User: How can a small protein grip a site that combines an exposed strand backbone, hydrophobic side chains and scattered charges? The target is a DUF5666 domain-containing protein from Pseudoalteromonas.

Target sequence: MAIPGLIRNFESDTPLPANRFVAADIGDFMATNATGIQSPILGVTEQGTDKKLRVDVVMTQLAPIELGGDFAGGEYAVSDSEGRAIPLDPAAHTEDTEIHVAGKVLEKGDAGTIVDIHIAPFVIIK

Starting minibinder: SRLTITVTIGDTTITSTTSYAAGLAIALAPPGQQPYITLREDDEEVADEVWREILRQADEIRALL

Reply: It has to pair with the backbone while fitting the side chains around it. Binder P35 and I37 form backbone hydrogen bonds with the target strand carrying V123 and I125. Binder I26, P35 and L55 gather around target F122, and the binder's second helix reaches target Y76, A91, K104, H118 and I124. All structures and effects here come from computational modelling and scoring, not from experiment.

User: What does Q34V do to the binder?

Reply: It is predicted to boost binding and becomes the incumbent, the design on which the next mutant is built. Glutamine in this loop touches target P121, whereas valine touches both P121 and F122. A compact nonpolar side chain probably suits those two rings.

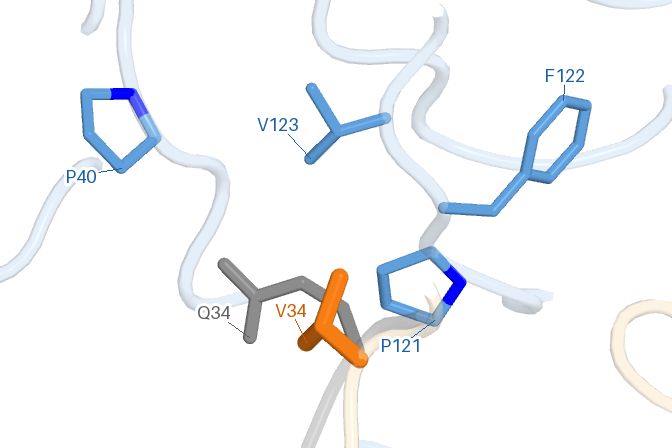
Q34V is shown with the old side chain gray, the new one orange, and target residues including P121 and F122 blue. Only one of the repeated predictions is pictured each time, with dashes for its possible hydrogen bonds; a bond that most other predictions lack is treated as absent in the text.

User: And T38R+R62F?

Reply: The pair is superior by the score, and both are kept. On the binder's third strand, arginine rests against target I125, which threonine only grazes. On the second helix, phenylalanine gives up arginine's hydrogen bond to target Y76, retains H118 and adds A120. Broader packing may explain the gain, but neither replacement can be credited alone.

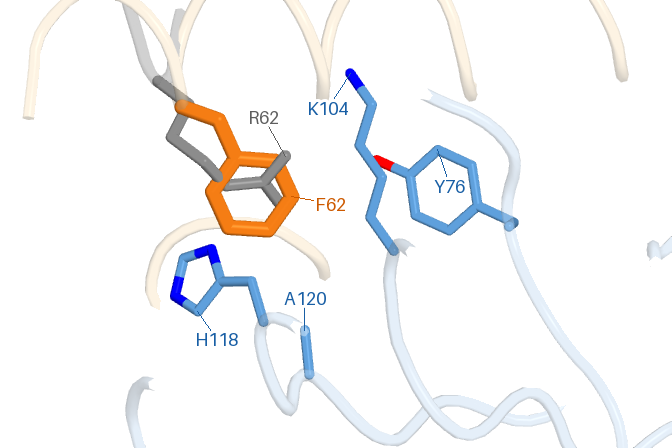
R62F is shown with target Y76, K104, H118 and A120.

User: How does I26F fare?

Reply: It is predicted to weaken binding greatly, so isoleucine stays. Both side chains reach from the first helix to target F122, so the contacts leave the loss unexplained. An aromatic ring may simply fit this space poorly.

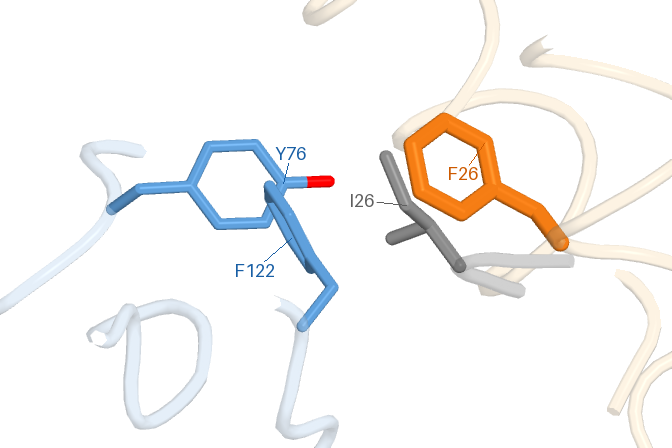
I26F appears beside target Y76 and F122.

User: What about D48T?

Reply: Predicted binding is about the same, and the incumbent stands. Aspartate on the second helix touches target A91. Threonine touches P90 as well, but the added contact brings no clear benefit.

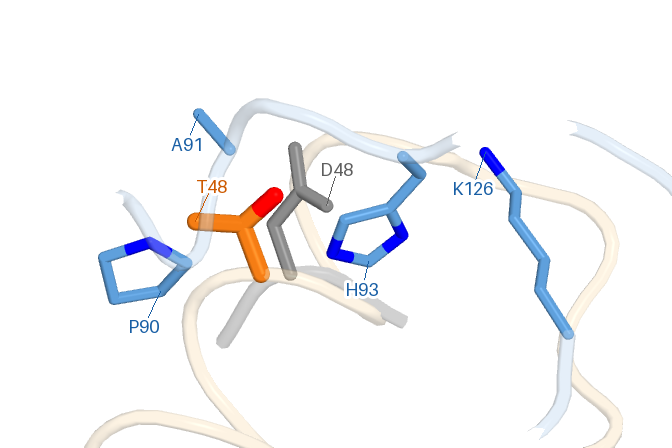
D48T is drawn with target P90, A91, H93 and K126.

User: What happens with V34L?

Reply: This mutant is inferior by the score. Leucine keeps valine's contacts with target P121 and F122 and extends to V123. Since valine outranks both glutamine and leucine, its short, branched shape may matter more in this loop than reach, and it is retained.

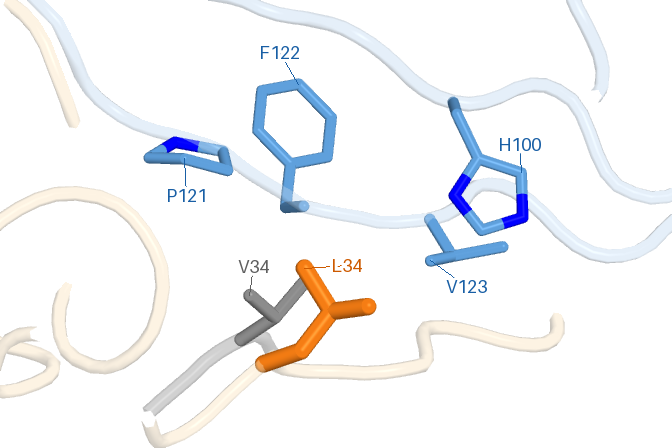
V34L appears with target H100, P121, F122 and V123.

User: And W51I?

Reply: It is predicted to strengthen binding greatly and joins the incumbent. Tryptophan on the second helix lies against target I124, while isoleucine meets P90, I124 and K126. Binder L39 gains a backbone hydrogen bond to target I125, and binder D48 now touches target P90. Binder Y36 and F62 lose touch with target I125 and A120, respectively. Removing the bulky ring plausibly lets the helix settle and the strand pairing extend.

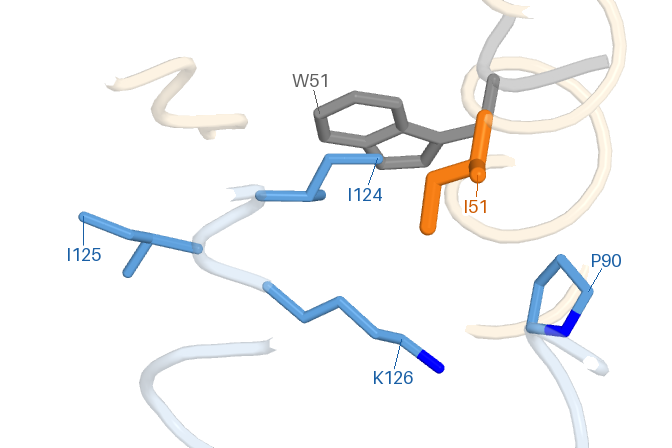
W51I is shown with target P90, I124, I125 and K126.

User: What does I37W+D59I give?

Reply: The mutant is far inferior by the score and is set aside. In the incumbent, I37 pairs its backbone with target V123 and I125, while D59 hydrogen-bonds to target Y76 and forms a salt bridge with K104. The mutant cannot be placed reliably on the target, so its contacts are unknown. Added bulk on the strand, lost polar bonds on the helix, or both could be responsible.

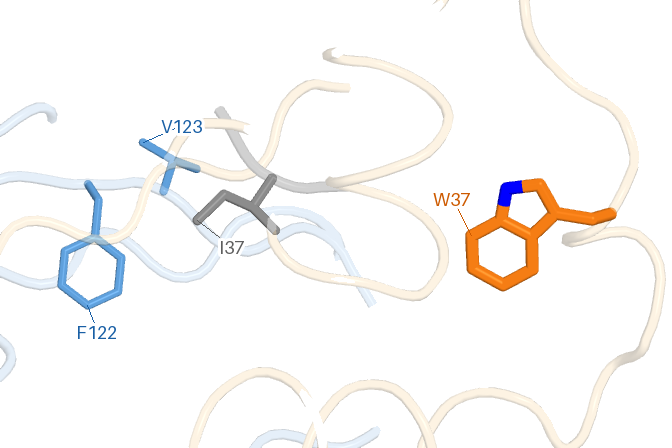
I37W is laid onto the earlier design's pose beside target F122 and V123.

User: How about I26L?

Reply: It is predicted to diminish binding and is dropped. Leucine touches target F122 just as isoleucine does, so the contacts offer no explanation. With phenylalanine also losing here, the preference seems to concern isoleucine's shape as opposed to hydrophobicity alone.

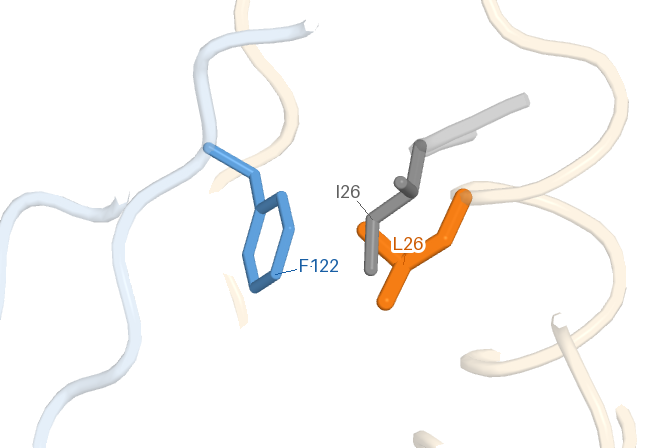
I26L is drawn next to target F122.

User: What does D59L do?

Reply: It is predicted to weaken binding sharply, so aspartate remains. Leucine lies against target Y76 and K104 and has a backbone hydrogen bond to Y76, but it cannot form the salt bridge with K104. New contacts from binder R52 to target P90 and binder F62 to target K104 do not compensate. The lysine and tyrosine hydroxyl probably favor a carboxylate partner.

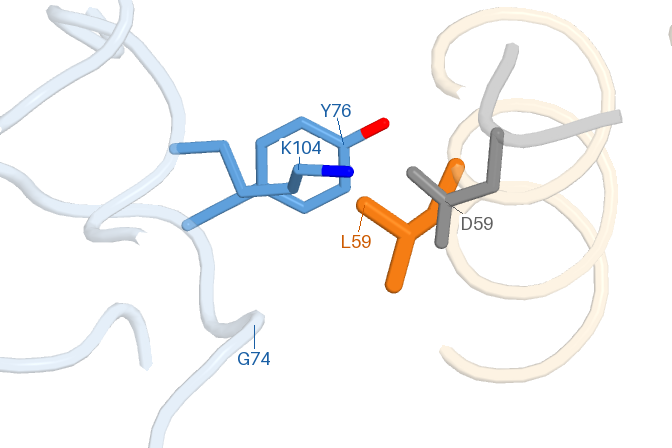
D59L appears with target G74, Y76 and K104.

User: And R38Y?

Reply: The two designs are about level by the score, and arginine stays. Either side chain rests on target I125, suggesting that a ring can stand in for arginine's long carbon stem. Binder L39 also picks up target I124, and binder D59 packs against target Y76, without evident gain.

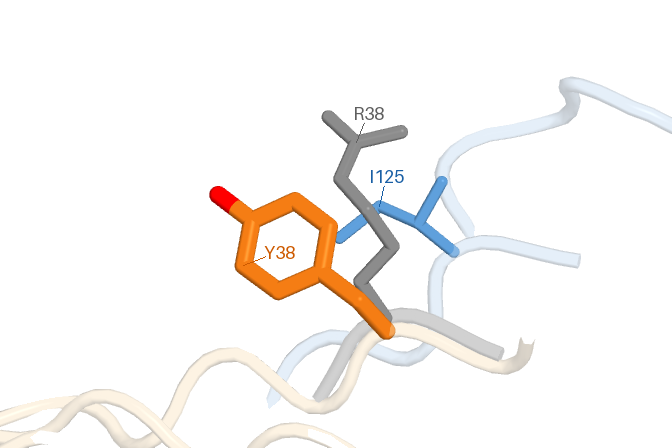
R38Y is shown beside target I125.

User: What comes of L39V?

Reply: Predicted binding hardly moves, leaving the incumbent in place. Valine preserves this strand position's hydrogen bond to target I125, as expected for a bond between backbones. A salt bridge appears between binder R38 and target D96 but yields no net advantage.

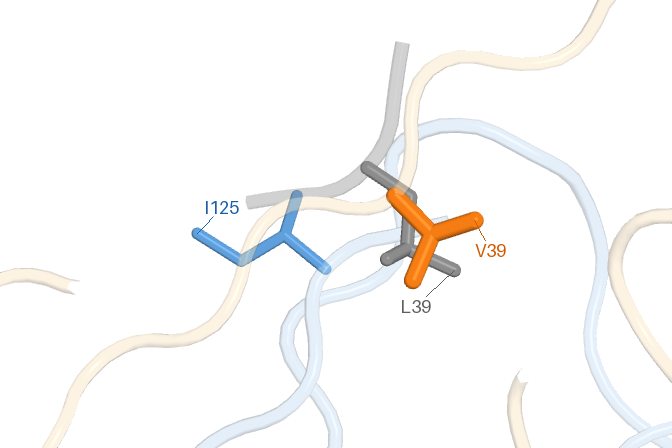
L39V is drawn with target I125.

User: How does I37V+E44L compare?

Reply: Together they are predicted to diminish binding severely, and neither is kept. Valine shortens the side chain of the residue paired with target V123 and I125, while leucine removes a negative charge on the second helix near target E95. Relieving that repulsion might seem helpful, but no dependable bound arrangement emerges, and the loss cannot be assigned to either replacement.

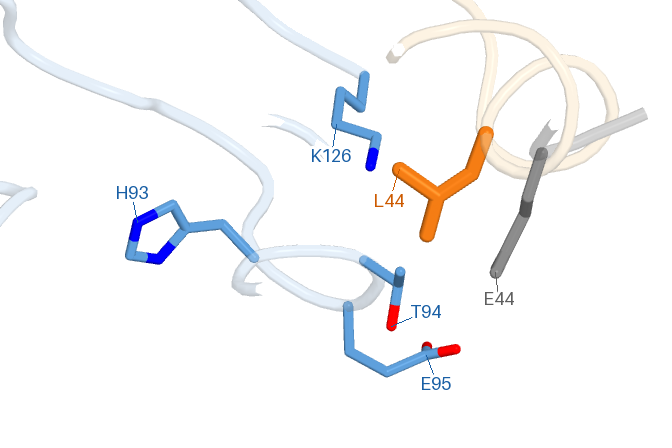
E44L is laid onto the earlier design's pose near target H93, T94, E95 and K126.

User: What about P35N+D48V?

Reply: By the score it is far inferior, so the incumbent holds. Asparagine keeps the loop's backbone bond to target V123 but loses proline's contact with F122. Valine still touches target P90 and A91 but lacks the salt bridge that the incumbent's D48 makes with target K126. The binder shifts, and its V34 and I51 lose target F122 and K126, respectively. Either replacement could contribute.

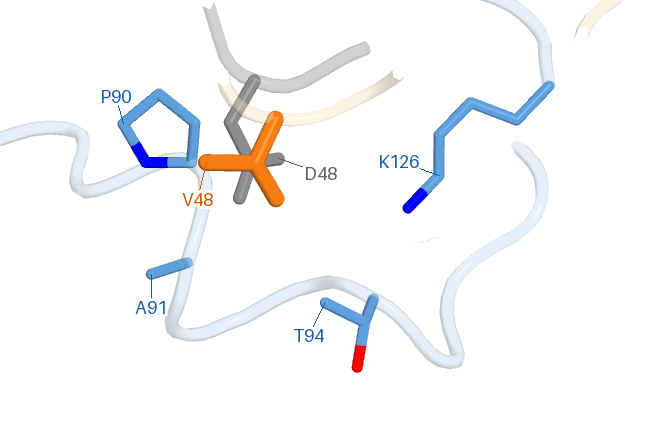
D48V appears with target P90, A91, T94 and K126.

User: And I37F?

Reply: It is predicted to weaken binding greatly and is discarded. The backbone bonds to target V123 and I125 survive, and the ring adds contact with F122. Binder Y36, L39 and L55 gain target I125, I124 and L88, respectively, but binder D48 loses target P90 and A91. The larger side chain may disturb how the second helix sits.

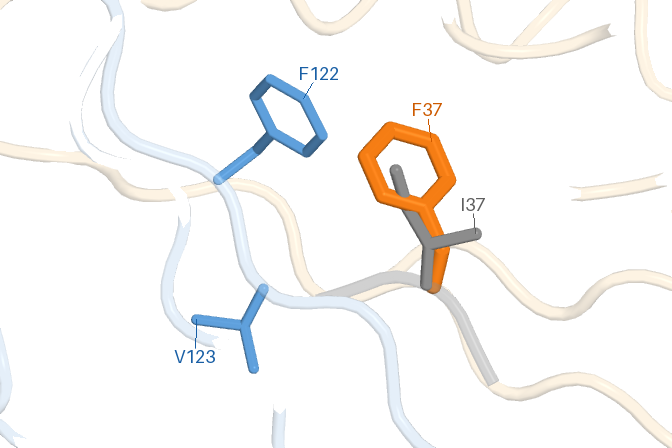
I37F is shown with target F122 and V123.

User: What does R52I change?

Reply: Little in predicted binding, so it is not adopted. Arginine on the second helix only brushes target D89, P90 and A91, whereas isoleucine settles against P90. As with D48T, additional contact with this proline seems to count for little.

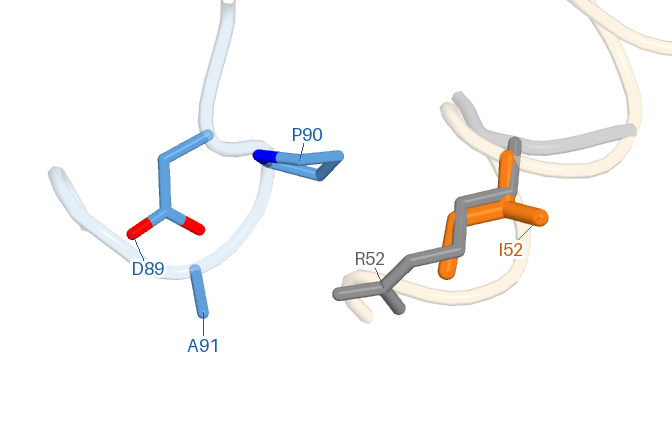
R52I is drawn near target D89, P90 and A91.

User: How does P35V do?

Reply: It is inferior by the score, and proline stays. Valine maintains the backbone bond to target V123, but both it and binder V34 lose contact with target F122. The same losses accompany the mutant containing P35N, suggesting that proline both covers the ring and shapes the loop for its neighbor.

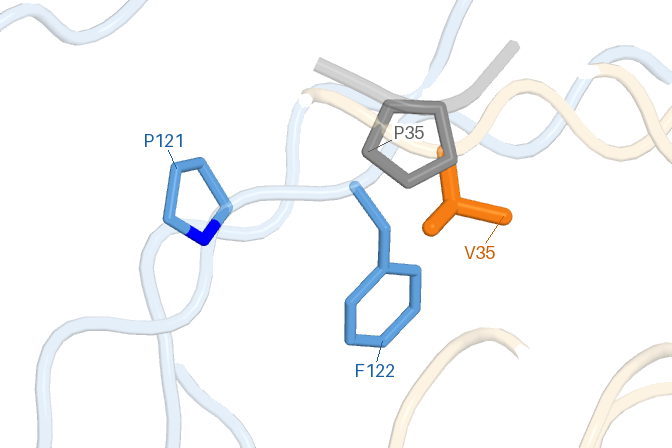
P35V appears beside target P121 and F122.

User: And Y36R+F62R?

Reply: The pair is roughly neutral by the score and is not carried forward. On the strand, R36 keeps tyrosine's contact with target V123 and adds a salt bridge to E98. On the helix, R62 trades packing against target H118 for a hydrogen bond to Y76. The two effects could be small or could cancel.

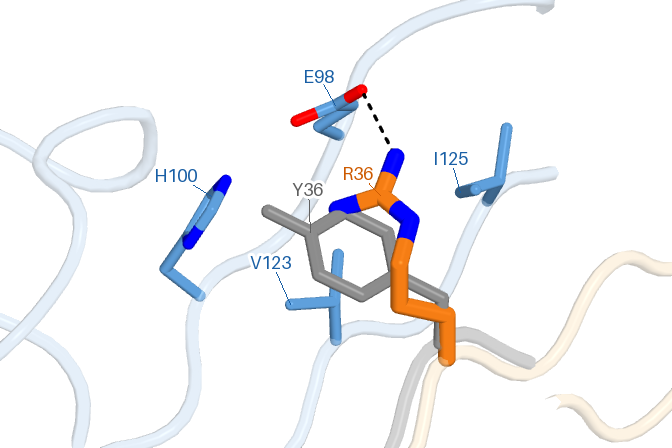
Y36R is shown with target E98, H100, V123 and I125.

User: What happens with Y36W?

Reply: Predicted binding stays much the same, and tyrosine remains. Tryptophan spreads from target V123 onto E98, H100 and I125, and binder D59 gains packing against target Y76. The contacts do not explain why this wider coverage earns nothing.

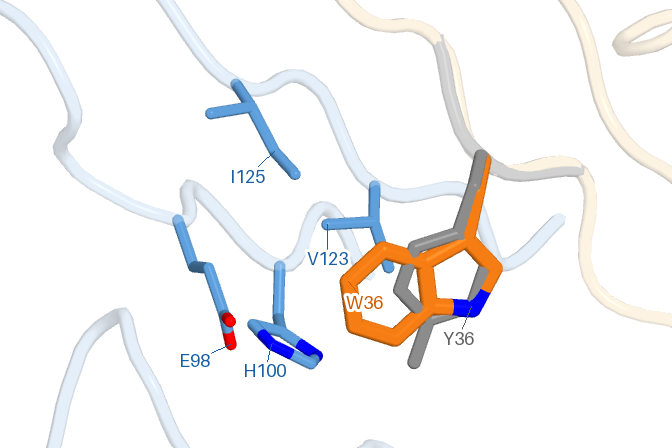
Y36W is drawn with target E98, H100, V123 and I125.

User: How about E44T?

Reply: It is essentially tied with the incumbent by the score, so glutamate stays. Threonine removes the like charge near target E95 and only skims E95 and K126, while binder D59 again packs against target Y76. The repulsion is probably mild, perhaps screened by water.

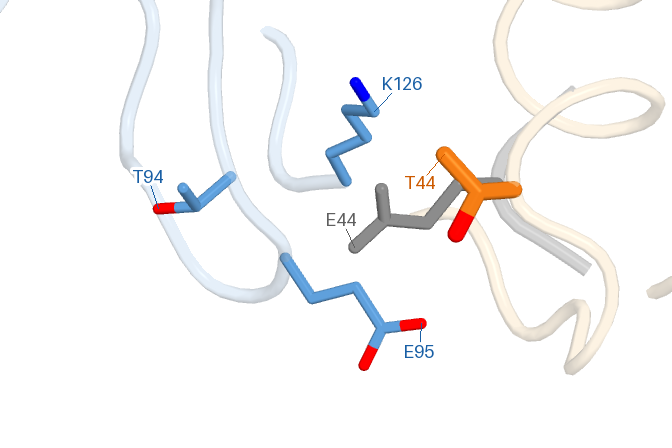
E44T appears near target T94, E95 and K126.

User: Which design ranks highest overall?

Reply: The one carrying Q34V+T38R+W51I+R62F, which is far superior to the start by the score and has a confidently predicted interface.

Its sequence: SRLTITVTIGDTTITSTTSYAAGLAIALAPPGQVPYIRLREDDEEVADEVIREILRQADEIFALL

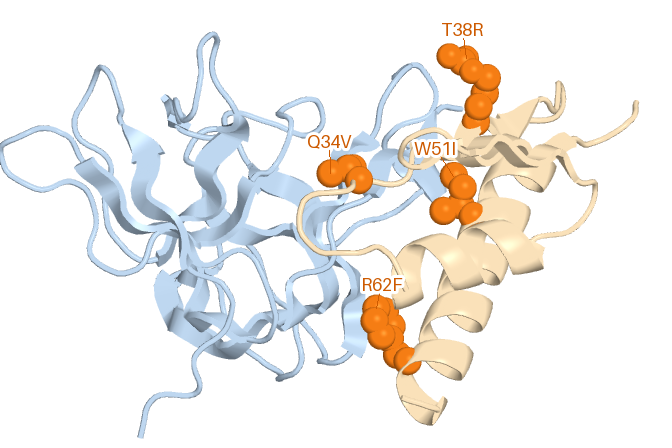
The whole final complex shows the target in pale blue and the binder in pale orange, with side chains that differ from the start as orange spheres.

User: What does this target want from a binder?

Reply: The predictions favor backbone pairing from binder positions 35, 37 and 39 to target V123 and I125, supported by closely fitted nonpolar side chains. Around target F122, that means binder I26, V34 and P35, alongside L55, which is never varied here. Isoleucine is preferred at binder position 37, and at 51, where it meets target P90, I124 and K126.

They also favor aspartate at binder position 59, facing target Y76 and K104. Binder R38 and F62 are favored as a pair, against target I125 and H118, though tyrosine serves about equally at 38. Binder positions 36, 39, 44 and 52 tolerate the single replacements examined.

The changes to avoid, according to the predictions, are aromatic bulk at binder positions 26, 37 and 51, leucine at 26 or 34, and loss of the proline at 35 or the carboxylate at 59. Touching more of the target does not by itself improve predicted binding, which appears to depend more on matching shape and well-placed charge.